Student: The target is an iron-sulfur cluster assembly accessory protein from Cyanophyceae: MIQLTTAARQEIDRLRRRQKQPDAICRLNLQPSSCAEWAYALSLEPALGGAEDQIYEFDGIQLVVERSLLARIQGLKIDFAEDLTGGAFRFNNPLATESCRCGAAFATR

The starting nanobody, numbered sequentially along its chain, is: QVQLQESGGGLVQAGGSLRLSCAAAGRTSGINRMGWFRQAPGKEREFVGTMLWSTGSTYYADSVKGRFIISRDNAKNTVYLQMNSLKPEDTAVYYCAALALNPGTNEATLYWGQGTQVTVSS

Backbone model:
């Protein structure tokens, strides 16, 4: 089961307000990456999702993932951390066997 | 389970209007939002607009802004799409969709109607 921390929910909500899309769903996608097999990508969408999506509800945030991707990210935890250099989403994928130093890309080999 | 039934499709001349209806039945208490999509032959299904059920807040695709209006009847669990100033490029099968929370889980399900044909002739 995918997890979304309170900090990540709050940051998604802040992005919704900044982009004037307070009701947008949040899509998690995987993209080819130069430093590993896949990179995580989060985006806001005004749509409801599609027939091929799995949708999760986290206290007012809808997280949408294409079902074909679920096998690569089972148990993924999405967090958000602020530090002295700013904030970033952090992805902890228990299935990953390799991760880039930035934590935004992974491979399962 | 949520069942969706669209109605109101048909043939109309360019510049005309149609009103589509979508009635929700079944386990409707968990509906979070309802909306409309459309699919022209040979094209992918395209977002038209949504309404958040709790507030009535609406959002529309750029291609239909100012021409299409989503409204609702809470007592009947029905959403409407008022389509004005119709153009031939609006010709498509129009699908109603509802996002509903699954009881006892953090999952939601997107339900689809069977679609209703709208044809705009020049």
């Amino acid at each position: 089961m995918i997890q979304l921390t309170t900090a990540a929910r709050q940051e998604i909500d802040r992005l919704r307000r900044r982009q004037k899309q307070p009701d947008a769903i949040c899509r998690l996608n995987l993209q080819p990456s130069s430093c590993a097999e896949w990179a995580y990508a989060l985006s806001l969408e005004p749509a409801l999702g599609g027939a091929e999506d799995q949708i999760y509800e986290f206290d007012g945030i809808q997280l949408v993932v294409e079902r074909s991707l679920l096998a690569r990210i089972q148990g993924l935890k999405i967090d958000f951390a602020e530090d002295l250099t700013g904030g970033a989403f952090r992805f902890n994928n228990p299935l990953a066997t390799e991760s880039c130093r930035c934590g935004a890309a992974f491979a399962t080999r | 389970q949520v069942q969706l039934q669209e109605s109101g499709g048909g043939l109309v001349q360019a510049g005309g209007s149609l009103r589509l209806s979508c009635a929700a039945a079944g386990r409707t208490s968990g509906i979070n939002r309802m909306g409309w999509f459309r699919q022209a032959p040979g094209k992918e299904r395209e977002f038209v607009g949504t309404m958040l059920w709790s507030t009535g807040s609406t959002y529309y695709a750029d291609s239909v802004k100012g021409r299409f209006i989503i409204s609702r009847d809470n007592a009947k669990n029905t959403v409407y799409l008022q389509m004005n100033s119709l153009k031939p490029e609006d010709t498509a099968v129009y699908y109603c969709a509802a996002l509903a929370l699954n009881p006892g889980t953090n999952e939601a399900t997107l339900y689809w109607g069977q679609g209703t044909q709208v044809t705009v002739s020049s």

Tutor: All the structures and binding effects here come from computation, not measurement.

Student: What's the predicted effect on binding of swapping T50V and N106S into the binder?

Tutor: Negative. In the starting design, the binder's Thr50 in CDR2 rests against target Leu48, and its Asn106 in CDR3 makes a backbone-to-backbone hydrogen bond with target Glu57. The variant has no reliable placement on the target, so I can't say which contact suffers. We keep the starting design.

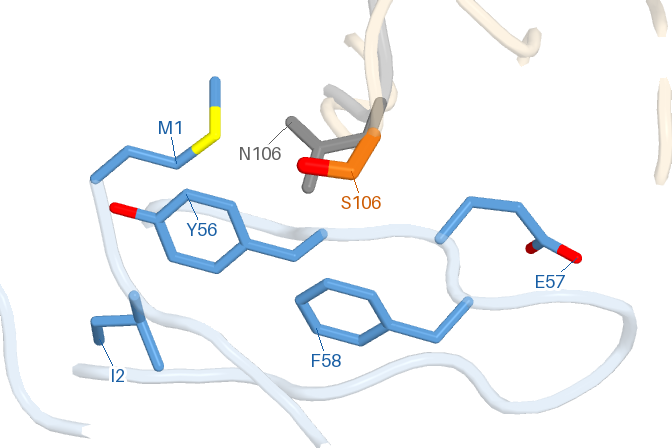
The N106S swap near target Tyr56, Glu57 and Phe58, with the old side chain gray, the new one orange and target residues blue. Only one of the repeated predictions is pictured each time, with dashes for its possible hydrogen bonds; a bond that most other predictions lack is treated as absent in the text.

Student: What happens to affinity when L99V and A108V are introduced?

Tutor: Predicted affinity falls sharply. The binder's Leu99 and Ala108, both in CDR3, sit against target Ile55, and Ala108 also hydrogen-bonds to it backbone to backbone. Valine branches close to the main chain, so it might lack reach at 99 or fit awkwardly at 108. With no dependable model of this complex, that remains a guess.

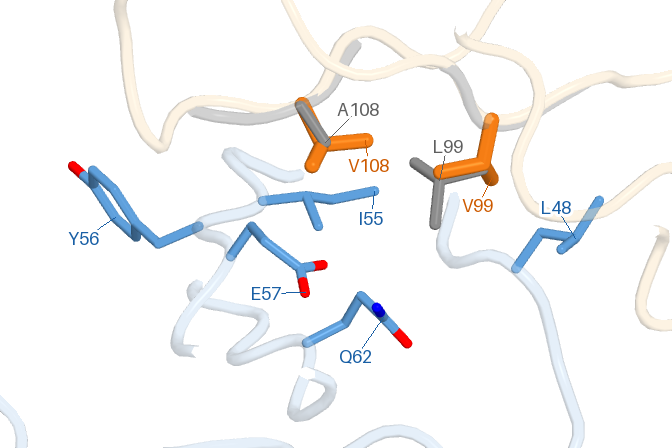
L99V and A108V with target Leu48, Ile55 and Glu57.

Student: Is binding enhanced in the variant with R33K and L52N?

Tutor: Yes, it's predicted to be enhanced. In CDR1, the binder's Lys33 keeps arginine's hydrogen bonds to target Gln62 and the Asp23 backbone, and its contact with Leu48. It also now lies against Asp23, though it is still near the like-charged target Arg16. In CDR2, Leu52 only leaned on Asp23, whereas Asn52 hydrogen-bonds to it too. An amide plausibly suits that acidic residue better than a hydrocarbon does. Binder Leu99 also picks up target Gln62. The swaps share the credit, and this becomes the best design so far.

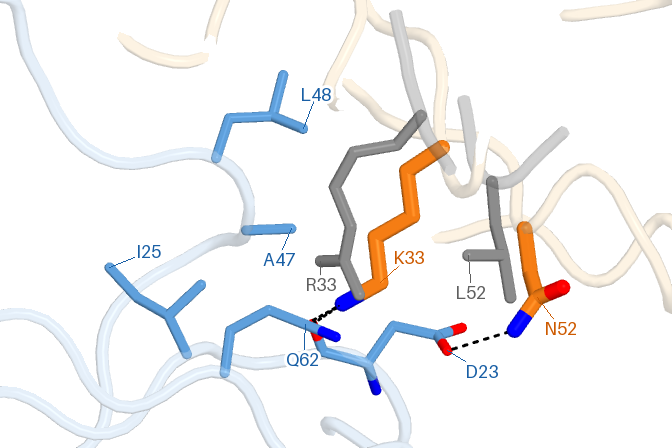
R33K and L52N with target Asp23, Leu48 and Gln62.

Student: After Y59H and N106S, how well does that design bind?

Tutor: Probably less well than before. The binder's Tyr59 in CDR2 only grazes target Gln21 here, while His59 settles against Pro46. Binder Ser106 retains the backbone bond to target Glu57. These contacts don't account for the decline, and neither swap is kept.

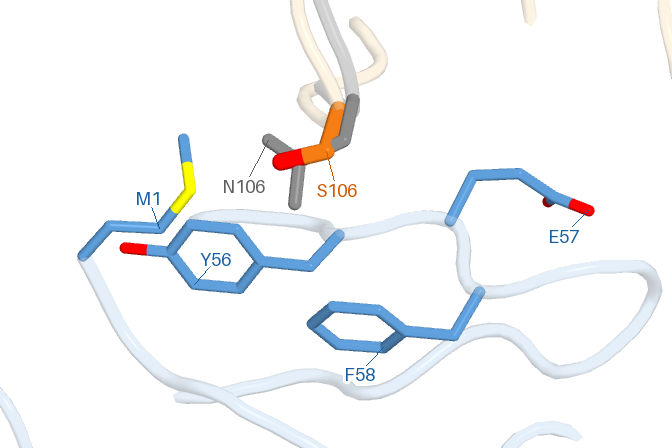
N106S beside target Tyr56, Glu57 and Phe58.

Student: What happens to binding with N32A and A108M?

Tutor: It likely goes up. The binder's Asn32 in CDR1 just brushed target Glu57 and Gln62, and Ala32 has no lasting contact. Met108 preserves alanine's backbone bond and contact with target Ile55, then extends to Tyr56, Glu57 and Gln62, while binder Leu99 lets go of Gln62. A long, flexible side chain covering more of these strands is an appealing explanation, though this pair doesn't isolate it. Both swaps join the best design so far.

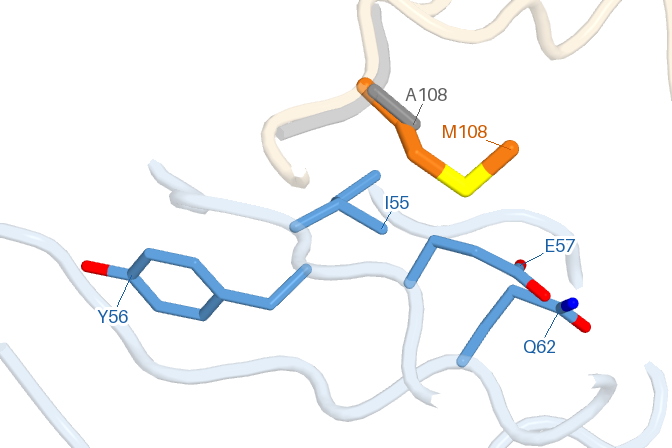
A108M with target Ile55, Tyr56, Glu57 and Gln62.

Student: What's the predicted effect of going back to arginine with K33R alone?

Tutor: Neutral. Either binder residue hydrogen-bonds to target Gln62 and the Asp23 backbone, and touches Asp23 and Leu48. Arginine comes close to the positive target Arg16, and the binder's framework Phe47 loses target Pro46, with little net effect. Lys33 stays. This hints that L52N mattered more in the earlier pair.

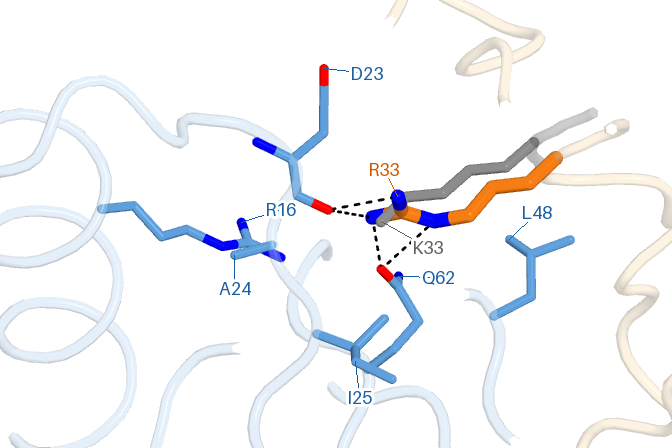
K33R among target Arg16, Asp23, Leu48 and Gln62.

Student: What happens to affinity with M108I?

Tutor: It's predicted to fall. The binder's Ile108 holds the backbone bond and still touches target Ile55 and Glu57, but gives up Tyr56 and Gln62. Binder Leu99 also shifts from target Ile55 to Leu48. Both side chains are hydrophobic, so methionine's advantage seems to be its longer, unbranched shape. Met108 stays.

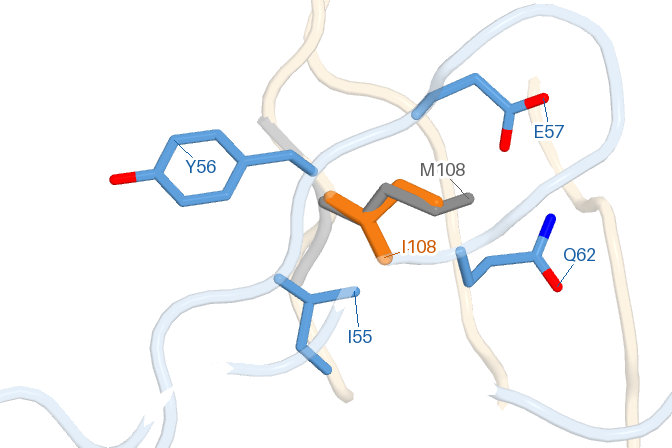
M108I with target Ile55, Tyr56, Glu57 and Gln62.

Student: Do S57T and L99F enhance binding?

Tutor: No, predicted binding is greatly diminished. The binder's Ser57 in CDR2 only skims target Pro22 and Asp23 at this stage, while Leu99 lies against Ile55. A rigid phenyl ring may be too bulky there, but the variant's position on the target is too uncertain to tell, and the threonine could contribute. Both are dropped.

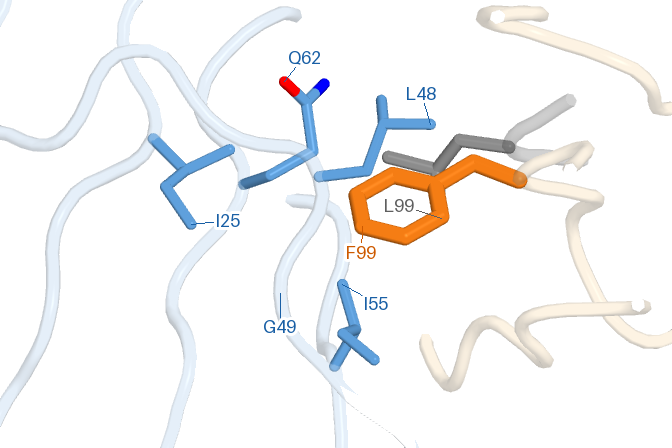
L99F near target Ile25, Leu48 and Ile55.

Student: How well does the nanobody bind after K33W and N106D?

Tutor: Probably far less well. The binder's Trp33 still contacts target Asp23 and Leu48 and hydrogen-bonds to Gln62, but loses the bond to the Asp23 backbone. Binder Asn106 here touches target Tyr56 and makes a second hydrogen bond to the Glu57 backbone; Asp106 keeps only the backbone-to-backbone one. The pair also removes a positive charge near Asp23 and adds a negative one near Glu57, which could both hurt. Binder Met108 gains a backbone hydrogen bond to target Gln54, evidently too little to compensate.

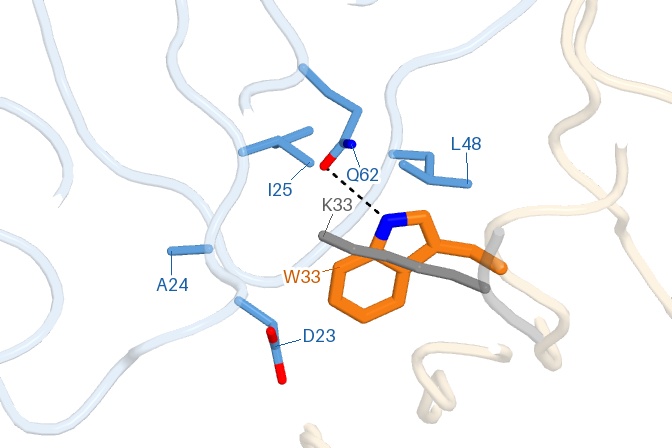
K33W with target Asp23, Leu48 and Gln62.

Student: What happens to binding in the variant with N52Y and S57N?

Tutor: It likely goes down. The binder's Tyr52 still lies against target Asp23, but its hydrogen bond goes to that residue's backbone, unlike asparagine's. Binder Asn57 loses serine's faint touch on target Pro22 and Asp23. Smaller polar residues may fit this loop better, though the two effects can't be separated. Asn52 and Ser57 remain.

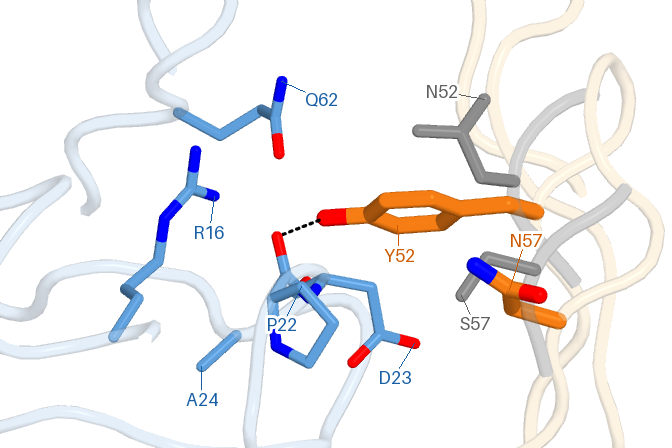
N52Y and S57N near target Pro22 and Asp23.

Student: What's the predicted effect of N106A with E107D?

Tutor: Strongly negative. The binder's Ala106 keeps the main-chain pairing with target Glu57, but loses asparagine's extra hydrogen bond and its contact with Tyr56. Next along CDR3, Glu107 rests on target Gln54 and Tyr56, which the shorter Asp107 scarcely reaches. The charge is unchanged, so I'd infer that side-chain reach along this strand matters. Neither swap is kept.

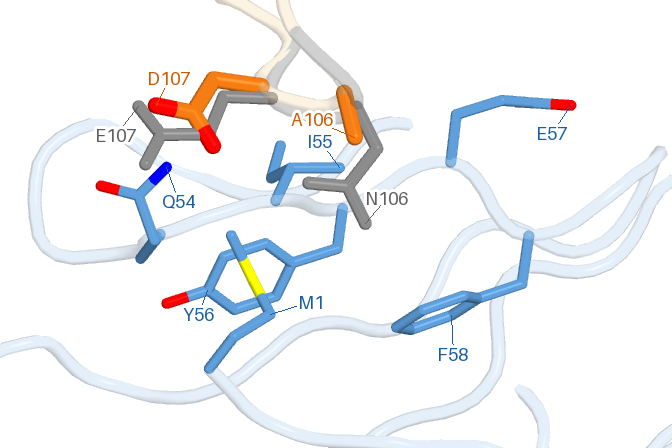
N106A and E107D along target Gln54, Tyr56 and Glu57.

Student: What happens to affinity when L99P and M108D go in?

Tutor: Predicted affinity drops steeply, and no convincing arrangement of the complex emerges. Both original binder residues cover target Ile55. Proline restricts the backbone and removes a hydrogen-bond donor, while aspartate would put a negative charge by hydrophobic Ile55 and acidic Glu57. Either could explain the loss, and both are discarded.

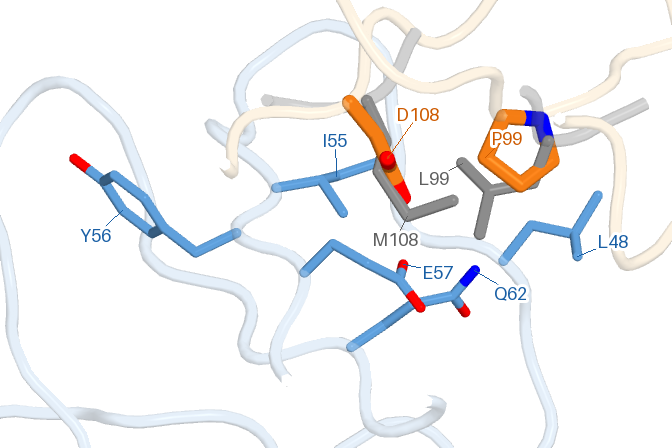
L99P and M108D with target Leu48, Ile55 and Glu57.

Student: Is binding enhanced by S54K?

Tutor: Yes, in the prediction it is. Neither serine nor lysine at this CDR2 position makes a persistent contact with the target, so the contacts offer no explanation. Longer-range attraction to the target's acidic residues is conceivable, but speculative. Lys54 is carried into the best design so far.

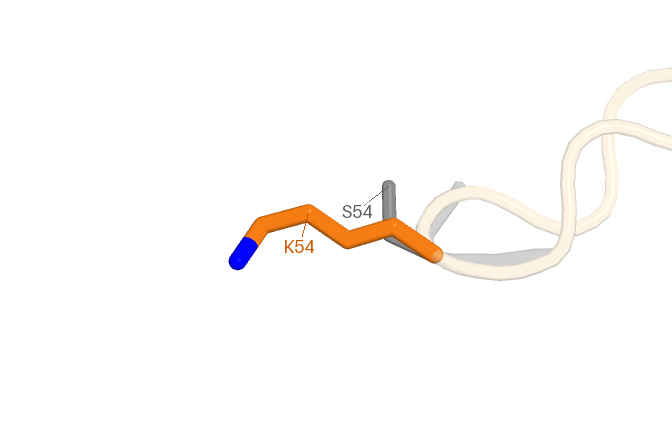
S54K, with no target residue close enough to be drawn.

Student: After L99K and E107M, how well does it bind?

Tutor: Probably much less well. The binder's Leu99 had been against target Ile55, and its Glu107 against Tyr56. Burying lysine's charge beside Ile55 could be costly, but this variant has no trustworthy docked structure, and the methionine may play a part. We keep Leu99 and Glu107.

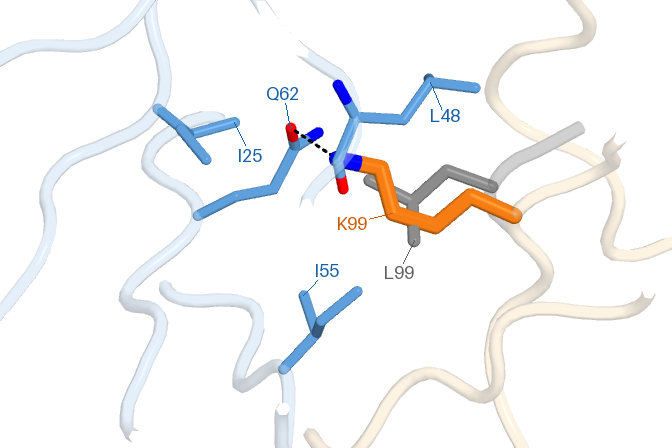
L99K near target Ile25, Leu48 and Ile55.

Student: What happens to binding with N106M alone?

Tutor: It likely goes down. The binder's Met106 keeps the backbone bond to target Glu57 and even adds contacts with Met1 and Phe58, so more contact doesn't guarantee a better design. Asparagine's amide, which sometimes bonds to the Glu57 backbone, may be worth more. That would fit the losses in the variants with serine, aspartate and alanine here, though each carried a second swap.

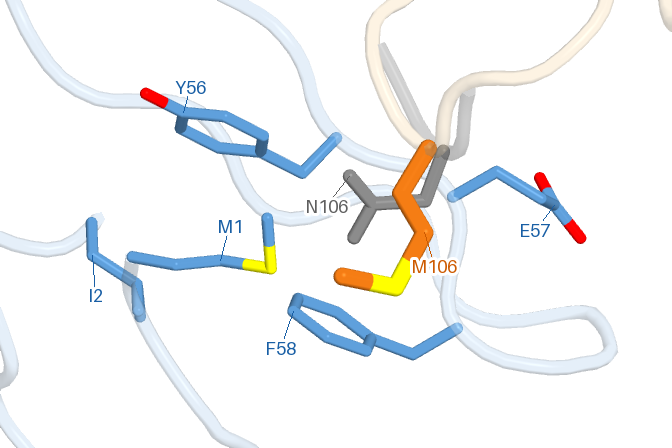
N106M with target Met1, Glu57 and Phe58.

Student: What's the predicted effect of K33L with T50I?

Tutor: Negative. The binder's Leu33 still touches target Asp23 and Leu48, but can't make lysine's hydrogen bonds to Gln62 and the Asp23 backbone. Binder Ile50 adds Asp23 to threonine's Leu48 contact. Elsewhere, binder Glu107 gains target Gln54 and binder Phe47 loses target Ala47. Surrounding Asp23 with hydrocarbon in place of polar groups looks like a poor trade, and both swaps are dropped.

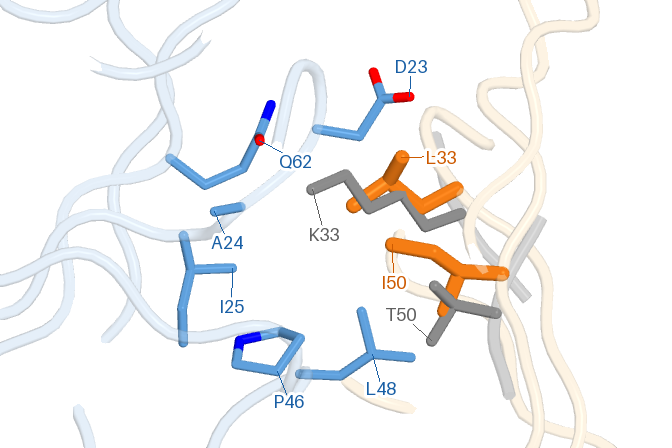
K33L and T50I with target Asp23, Leu48 and Gln62.

Student: What happens to affinity with K33R and M108A together?

Tutor: It's predicted to fall a long way. The binder's Arg33 keeps lysine's contacts and again approaches target Arg16. Ala108 retains the backbone bond and contact with target Ile55, but loses Tyr56, Glu57 and Gln62. Since K33R alone was about neutral, removing the methionine is the likely cause, which supports its role in the earlier gain. Lys33 and Met108 stay.

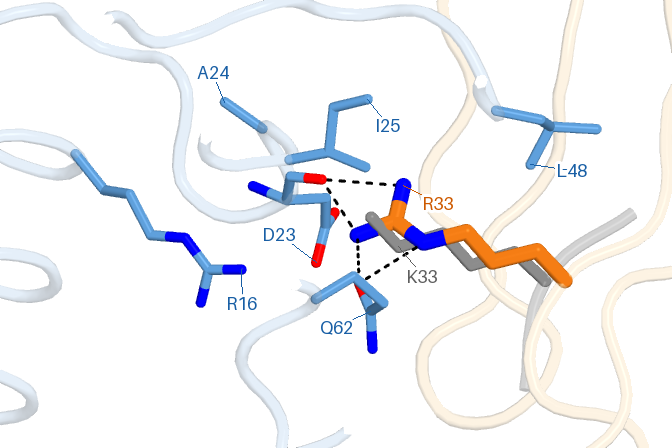
K33R near target Arg16, Asp23, Leu48 and Gln62.

Student: Is binding enhanced by Y59F?

Tutor: No, predicted binding is essentially unaltered. The binder's Tyr59 now lies against target Gln21 and Pro46, and Phe59 does the same. The ring seems to do the work, with little help from the hydroxyl. Tyr59 is retained.

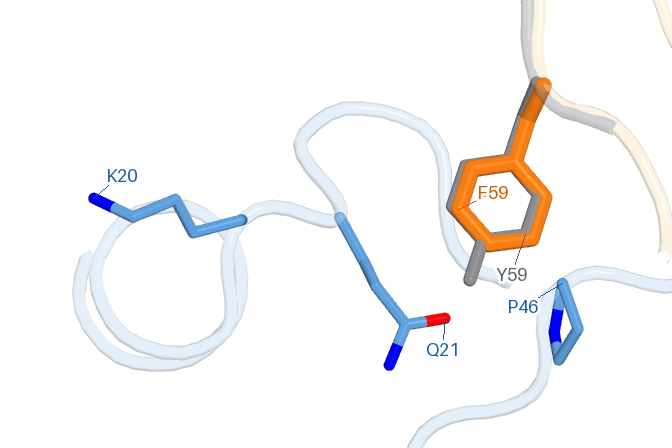
Y59F with target Lys20, Gln21 and Pro46.

Student: Which design is best overall?

Tutor: The one carrying N32A, R33K, L52N, S54K and A108M. It's predicted to bind far better than the starting design, with moderate confidence in its modelled interface. Its sequence is: QVQLQESGGGLVQAGGSLRLSCAAAGRTSGIAKMGWFRQAPGKEREFVGTMNWKTGSTYYADSVKGRFIISRDNAKNTVYLQMNSLKPEDTAVYYCAALALNPGTNEMTLYWGQGTQVTVSS

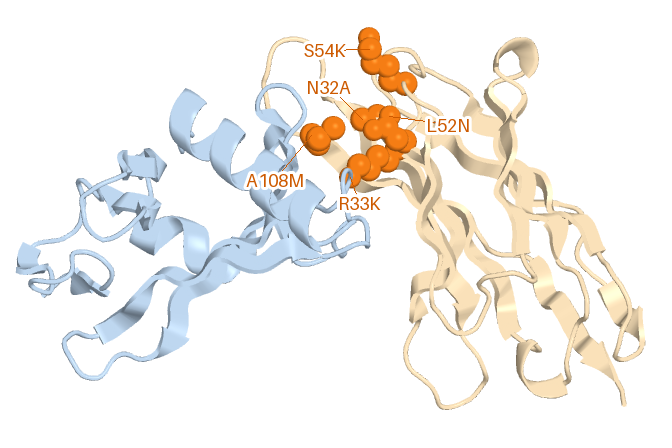
The whole final complex, with the target pale blue, the binder pale orange and the side chains that differ from the start as orange spheres.

Student: So what does this target want from a binder?

Tutor: The predictions favor a CDR3 that pairs with the target's Ile55 to Glu57 strand through the backbones of binder positions 106 and 108. The clearest preference is for long, flexible methionine at 108, followed by asparagine at 106. Leu99 against target Ile55 and Glu107 against Tyr56 look worth keeping, though they were only changed in pairs.

Around target Asp23, the predictions favor hydrogen-bond donors on the binder: lysine or arginine at 33, which also reaches target Gln62, asparagine at 52 and serine at 57. Binder position 59 accepts tyrosine or phenylalanine, and Lys54 helps for reasons that are unclear. The binder's Phe37, Phe47, Thr50 and Leu110 cover the target's Pro46 to Gly50 loop, and Leu101 touches target Glu57, but of these only Thr50 was varied.

The predictions argue against short or branched side chains at binder position 108 and methionine at 106. More tentatively, they discourage replacing Leu99, shortening Glu107, adding negative charge near target Glu57, and trading the hydrogen bonds at target Asp23 for hydrophobic bulk.